Q: An arginine on a loop of the target, a type II toxin-antitoxin system RelE/ParE family toxin from Pasteurellaceae, sits among the side chains of a 91-residue minibinder.

Here is the target: MAKTLRISSRAQNDIEEILASVIEYTGFESSGIRLQEDIYQKFETIAYMPSAAGRLREDGTREAFTRRYRIVYTELENEVWIITIIHSSRLYPRI

And the starting binder: MARRLSPDEVAARLRARPEFLRLHAIEARAYRADKRGASADELAEIYDELDAAQDEALASGATEREIIVLLQAIGPEDFDDDGRPVVRPLQ

The predicted pose of the binder on its target:
């Protein structure tokens, strides 16, 4: 049984920023569409098999990967929470 | 200005910077592994390798913005490991 997928406000903003940046700088609208599809498909995989979809981190969250992005999530009894999505590189994100 | 790059312009940018070509090749390997159903641990190891290669590119003078913009512009299956456009009739 797939768990209920929940996407935090932080993760929703991360997705919007990522897609806007990709579309603005690349000129390949299809790359932005494919990136969005890959991200949401990974969310579905996380909801169906949260223990297998991502590597357990030392802090108890899990990380899955798609298209150079790390999806940080946590598994609860009946739901999965997408916490944040960050570039897998060590991009310095915020002050 | 680089708002719309042709496949040949993308290929030229990849091949002009060996560090970008290497990053593309690792990401393409990760993409193929994901599509064939590789485990989360195998994918994480490939992405750890990508992170290390990105550290080397930054040490060579690349910026994170250049890496993100260029490599997110291309589909990992649209260019081969030498950075040339691929024409594929796949299903």
């Amino acid at each position: 049984m797939a768990k209920t997928l929940r996407i935090s406000s932080r993760a929703q903003n991360d997705i919007e920023e990522i897609l806007a940046s990709v579309i603005e700088y690349t000129g390949f609208e299809s790359s932005g569409i494919r990136l969005q599809e890959d991200i949401y498909q990974k969310f579905e995989t996380i909801a169906y098999m949260p223990s297998a979809a991502g590597r357990l981190r030392e802090d108890g969250t899990r990380e899955a990967f798609t298209r150079r992005y790390r999806i940080v999530y946590t598994e609860l009894e009946n739901e999965v929470w997408i916490i944040t999505i960050i570039h897998s590189s060590r991009l310095y994100p915020r002050i | 200005m680089a708002r719309r790059l042709s496949p040949d312009e993308v290929a030229a940018r990849l091949r002009a910077r060996p560090e970008f070509l290497r990053l593309h090749a690792i990401e393409a390997r990760a993409y193929r592994a994901d599509k064939r159903g590789a485990s989360a641990d195998e994918l994480a190891e490939i992405y750890d390798e990508l992170d290390a290669a990105q550290d080397e590119a930054l040490a060579s003078g690349a910026t994170e913005r250049e890496i993100i913009v260029l490599l997110q512009a291309i589909g990992p299956e649209d260019f081969d490991d030498d950075g040339r456009p691929v024409v594929r009739p796949l299903q």

How do they meet?

A: That residue is target Arg68. Binder Glu27, Tyr47, Leu50 and Leu71 lie against it, and Gln54 hydrogen-bonds to it. Elsewhere, binder aspartates form salt bridges with target Arg34, Lys42, Arg55 and Arg70. All structures and binding outcomes here are computed predictions, not measurements. Each variant is built on the parent, the best design so far, and replaces it only if predicted to bind better.

Q: Is binding increased, decreased or unchanged by Arg4Asn?

A: Unchanged, by prediction. In this binder loop, arginine only grazes target Gly27, while asparagine rests against Phe28. Trading one contact for its neighbour brings no evident gain.

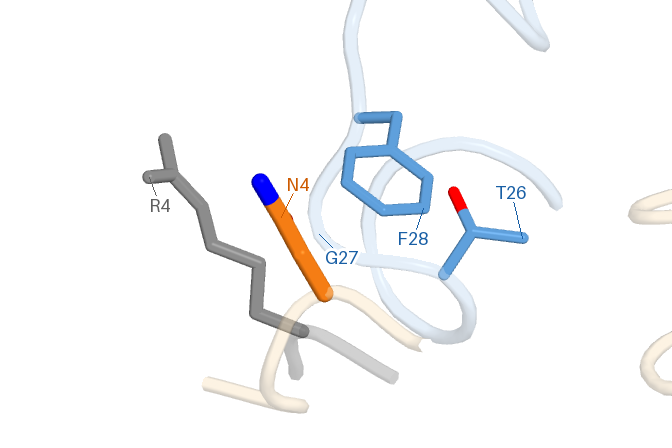
Arg4Asn, with the old side chain gray, the new one orange, and target Thr26, Gly27 and Phe28 blue. Each close-up shows one of several predicted models, with close polar atoms joined by dashes; the description keeps to bonds found in a majority of the models.

Q: Would Glu64Trp disrupt binding?

A: Yes, predicted binding is weaker. Glu64, on the binder's fourth helix, lies against target Leu91. With tryptophan the binder cannot be placed reliably, so crowding by the large ring is only a possible explanation.

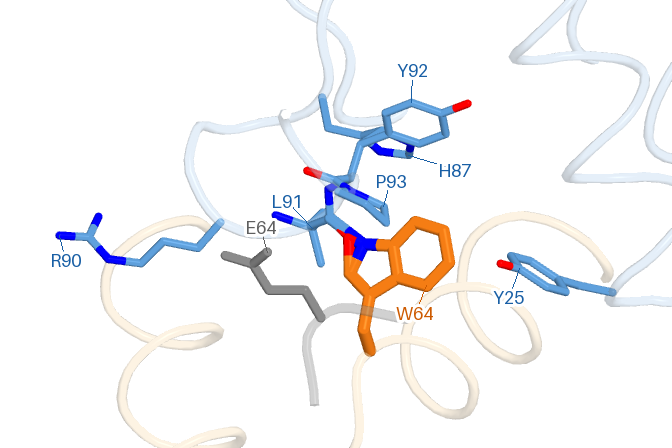
Glu64Trp with target Tyr25, His87, Arg90, Leu91, Tyr92 and Pro93.

Q: After Arg65Thr, how well does the binder bind?

A: Probably about as well as before. The fourth-helix arginine touches and hydrogen-bonds to target Tyr25, whereas the shorter threonine has no lasting partner. A new salt bridge between binder Glu77 and target Arg67 may offset the loss.

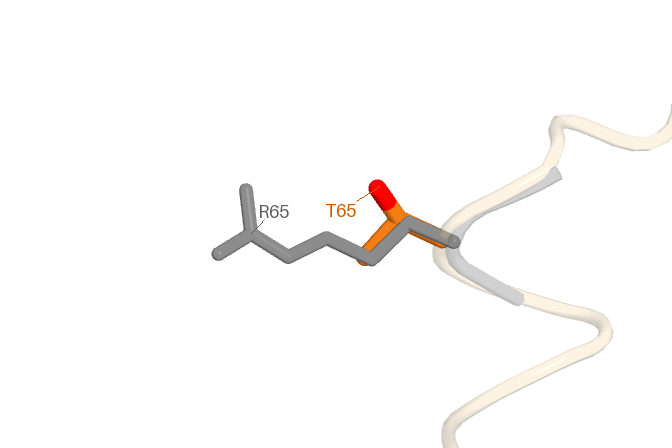
Arg65Thr, with the old binder laid onto the new pose.

Q: How would you classify the effect of Ala44Arg?

A: As a predicted decrease in binding. The small third-helix alanine fits against target Arg55 and Phe65, and the variant has no dependable bound position. A long, positive side chain could both crowd this spot and repel Arg55.

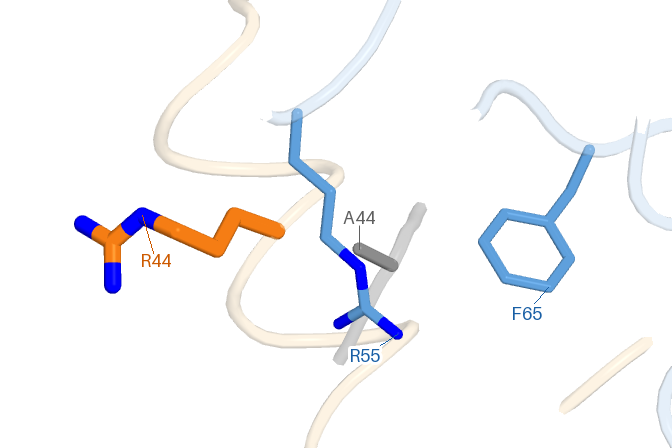
Ala44Arg with target Arg55 and Phe65.

Q: Would Tyr31Ser interfere with binding?

A: Yes, binding is expected to weaken. This second-helix tyrosine only brushes target Asp38 and Arg67, yet with serine the docking becomes uncertain. Such light contacts hardly explain the loss, though the ring may help shape the binder's own surface.

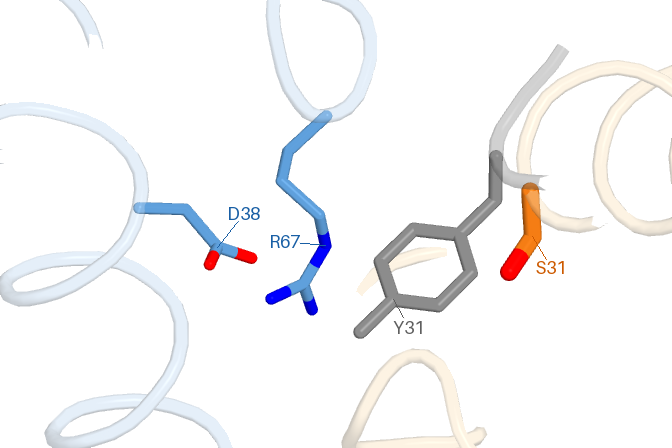
Tyr31Ser laid onto the earlier design's pose, with target Asp38 and Arg67.

Q: How well does the binder do with Asp34Pro?

A: It probably binds far less well. Binder Asp34, on the second helix, forms a salt bridge with target Lys42, and no trustworthy arrangement emerges for the variant. Proline removes the charge and lacks the backbone hydrogen that helices use for bonding, and either could contribute.

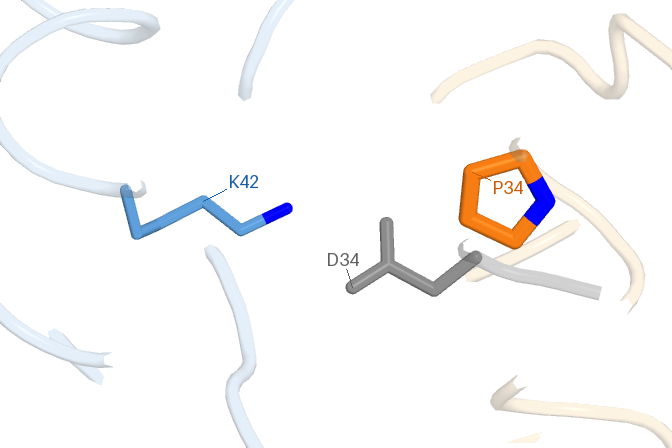
Asp34Pro with target Lys42.

Q: Does Asp55Phe raise binding, lower it or leave it unchanged?

A: Predicted binding is unchanged. The third-helix aspartate has no stable partner on the target. Phenylalanine reaches target Leu91, and binder Glu77 pairs with target Arg67, but these additions bring no clear benefit. The starting design is still the parent.

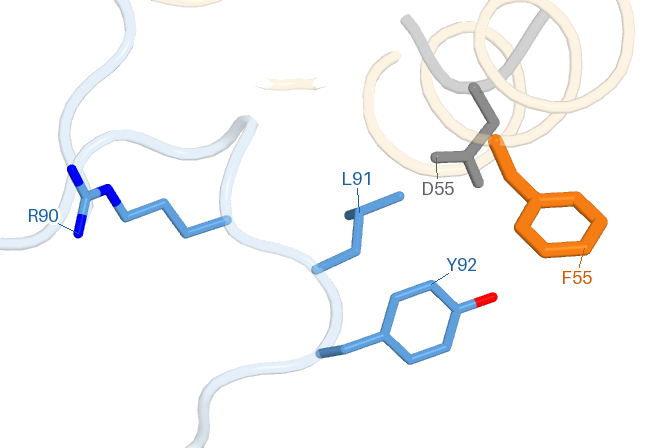
Asp55Phe with target Arg90, Leu91 and Tyr92.

Q: Would Leu21Gln disrupt binding?

A: No, it greatly enhances predicted binding, and this variant becomes the parent. Neither residue at this second-helix position keeps contact with the target. Elsewhere, binder Asp34 now touches and hydrogen-bonds to target Thr66, and binder Lys35 forms a salt bridge with target Asp38. Binder Ala44 and Val69 lose their respective contacts with target Arg55 and Tyr25. The effect appears indirect, perhaps a change in how the second helix settles against the target.

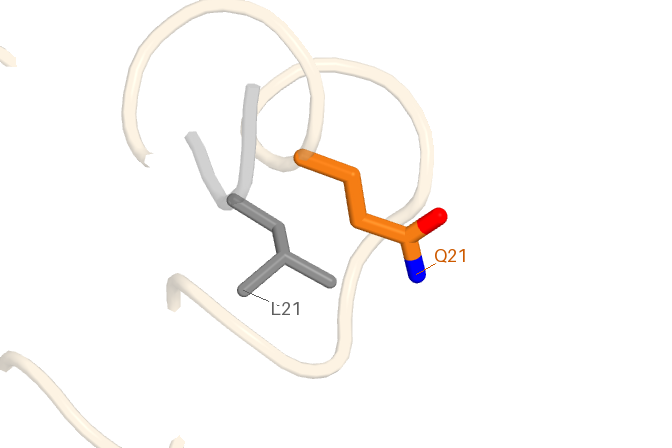
Leu21Gln, with the old binder laid onto the new pose.

Q: After Gln72Asp, how well does it bind?

A: Probably less well than the parent. Both residues lie against target Val22 from the fourth helix, and aspartate adds a salt bridge to target Arg68. Drawing a charged group away from water may cost more than that bridge returns.

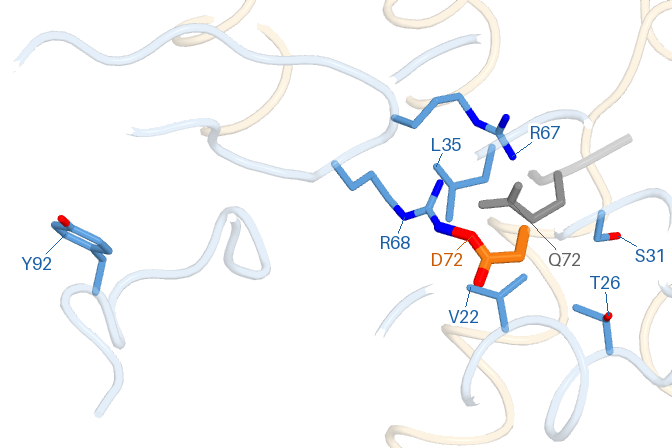
Gln72Asp with target Val22, Thr26, Ser31, Leu35, Arg67, Arg68 and Tyr92.

Q: Is binding increased, decreased or unchanged with Leu43Ile?

A: Sharply decreased, in the prediction. Both third-helix residues touch target Phe65, and binder Arg65 even gains a hydrogen bond to the backbone of target Tyr25, so the contacts leave the drop unexplained. Isoleucine branches closer to the backbone, which may suit the helix or the fit against the ring less well.

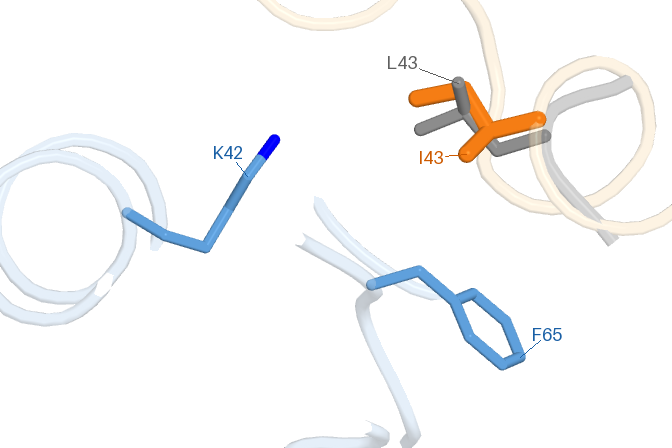
Leu43Ile with target Lys42 and Phe65.

Q: Would Tyr31Gly disturb binding?

A: Yes, modelled binding falls. In this parent the tyrosine rests on target Arg67, while glycine merely skims Arg68 and the binder sits differently. Since serine also does worse here, the large ring seems useful, and glycine may additionally loosen the helix.

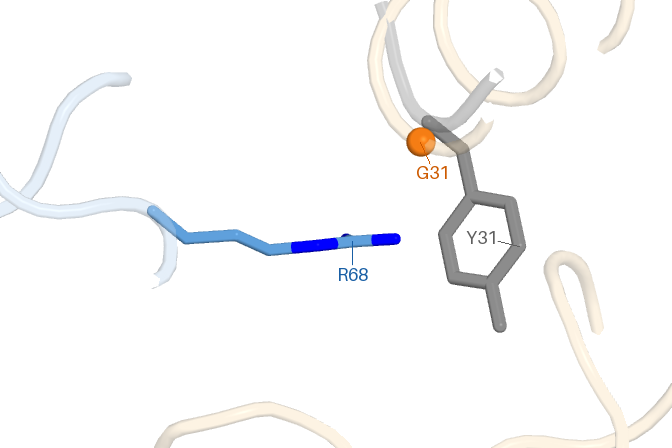
Tyr31Gly with target Arg68, the old binder laid onto the new pose.

Q: How well does the Val69Ile variant bind?

A: Probably about as well as the parent. The fourth-helix valine has no persistent target contact, while isoleucine reaches target Thr26 and Phe28, and binder Glu64 and Arg65 gain hydrogen bonds to target Tyr25. However, binder Gln54 lets go of target Ser89 and Leu91, and binder Asp55 loses its bridge to target Arg90. The gains and losses may cancel.

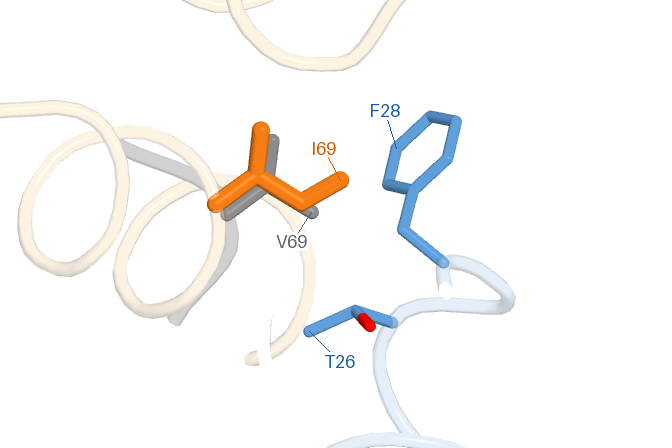
Val69Ile with target Thr26 and Phe28.

Q: How would you classify Pro7Glu?

A: Predicted binding is increased, so the substitution joins Leu21Gln in the parent. Proline, on the first helix, lies against target Phe28. Glutamate keeps that contact, hydrogen-bonds to target Ser30 and Ser31, and forms a salt bridge with target Arg34. Its carboxylate plausibly suits this patch of hydroxyls beside a positive charge. Binder Val10 also meets Phe28, while hydrogen bonds link binder Arg65 to the backbone of target Tyr25 and the backbone of binder Gln72 to target Arg34.

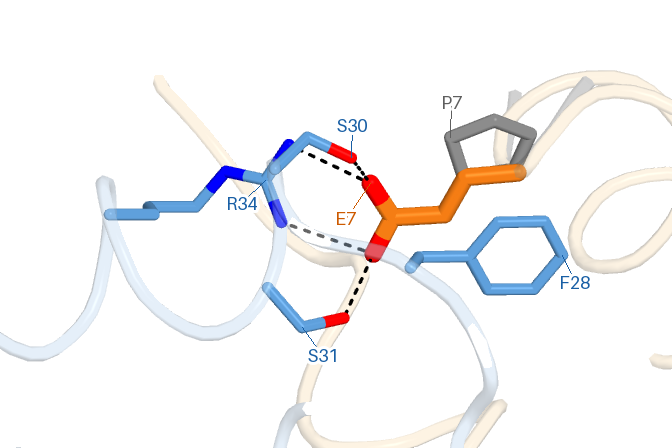
Pro7Glu with target Phe28, Ser30, Ser31 and Arg34.

Q: Would His24Asp disrupt binding?

A: No, computed binding looks undisturbed. Neither residue holds on to the target from this second-helix position. Binder Gln54 loses its hydrogen bond to target Ser89, apparently at little cost.

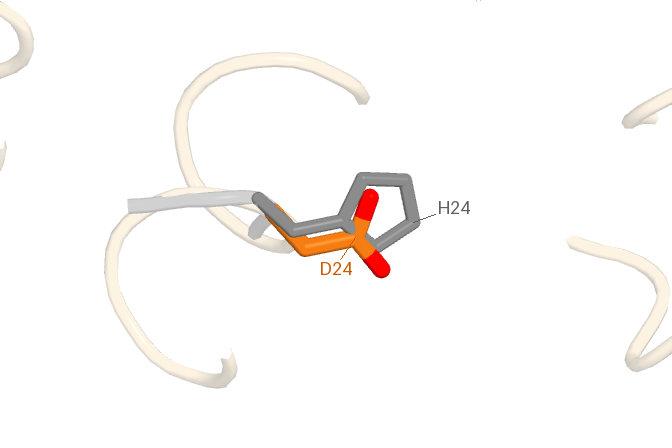
His24Asp in close-up.

Q: After Pro85Arg, how well does the binder bind?

A: Probably less well than before. This loop position has no regular target contact with either residue, so the interface offers no explanation. Proline's rigidity may help keep the binder's loop in shape.

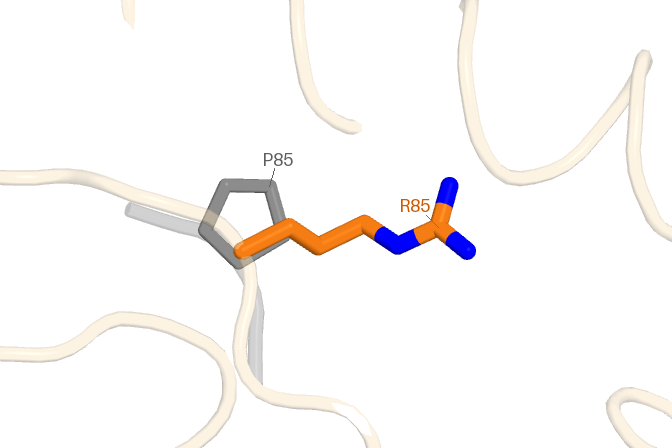
Pro85Arg in close-up.

Q: Does Glu27Val increase binding, decrease it or leave it alone?

A: It decreases predicted binding greatly. The second-helix glutamate forms a salt bridge with target Arg68, and valine finds no stable partner. Binder Asp34 also parts from target Thr66, and binder Lys35 from target Asp38. New links from binder Asp8 to target Arg34 and from the binder's Gln72 backbone to target Arg67 apparently cannot compensate, and binder Arg88 comes close to the similarly charged Arg34.

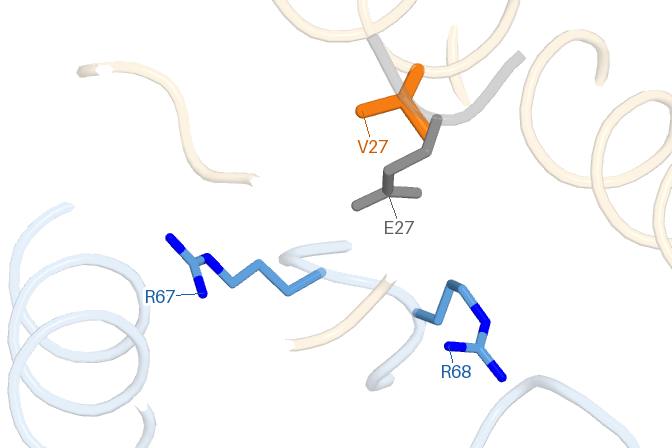
Glu27Val with target Arg67 and Arg68.

Q: Would Glu27Asp disrupt binding?

A: No, binding looks undisturbed in the prediction, although the shorter aspartate also loses the bridge to target Arg68. Binder Asp8 pairs with target Arg34, binder Glu7 settles against target Ser30, and the binder's Gln72 backbone switches from target Arg34 to Arg67. The contrast with valine suggests that a negative or polar side chain here matters more than the particular bridge.

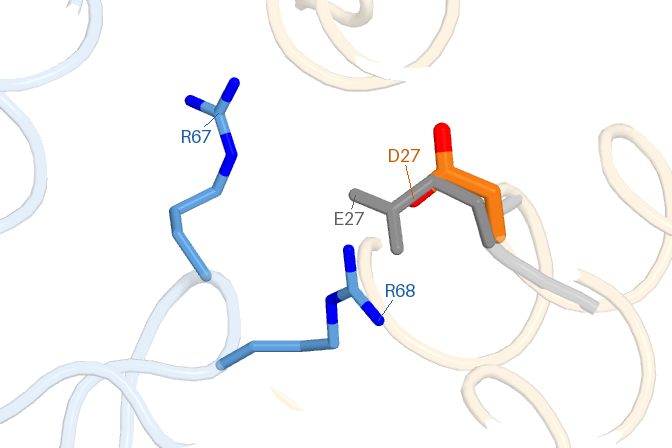
Glu27Asp with target Arg67 and Arg68.

Q: Which design is best overall?

A: The one carrying Pro7Glu+Leu21Gln. It is predicted to bind far better than the start, with a confidently modelled interface.

Its sequence is: MARRLSEDEVAARLRARPEFQRLHAIEARAYRADKRGASADELAEIYDELDAAQDEALASGATEREIIVLLQAIGPEDFDDDGRPVVRPLQ

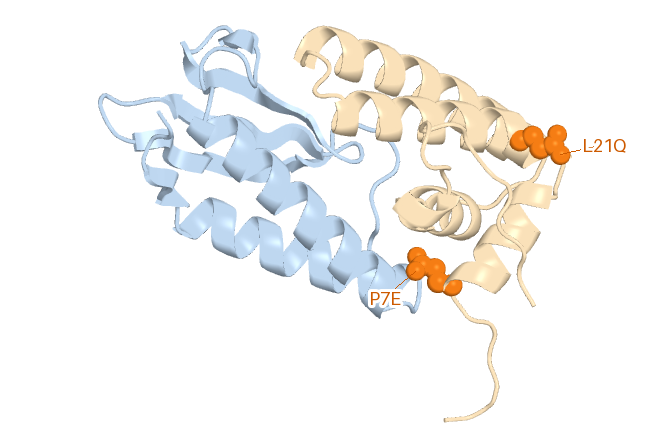
The final complex, with the target pale blue, the binder pale orange and the side chains of Pro7Glu+Leu21Gln as orange spheres.

Q: What does this target want from a binder?

A: The predictions favor close packing surrounded by complementary charges. Binder Ala40, Leu43, Ala44 and Tyr47 cover target Phe65, and binder Tyr47, Leu50 and Leu71 flank target Arg68, while binder Leu58 and Ile67 meet target Leu91. Among these positions, variants test only 43 and 44, where leucine and a small alanine are preferred. Binder position 31 does best with its tyrosine ring, against target Arg67.

Around that packing, the predictions favor acids at binder positions 7, 27 and 34, facing target Arg34, Arg68 and Lys42 respectively, and glutamine over leucine at position 21, outside the direct contacts. They disfavor tryptophan at binder position 64, arginine at 44 or 85, proline at 34, valine at 27, isoleucine at 43 and small residues at 31. They also disfavor aspartate at 72, so even on this arginine-rich surface, an added salt bridge is no guarantee of better predicted binding.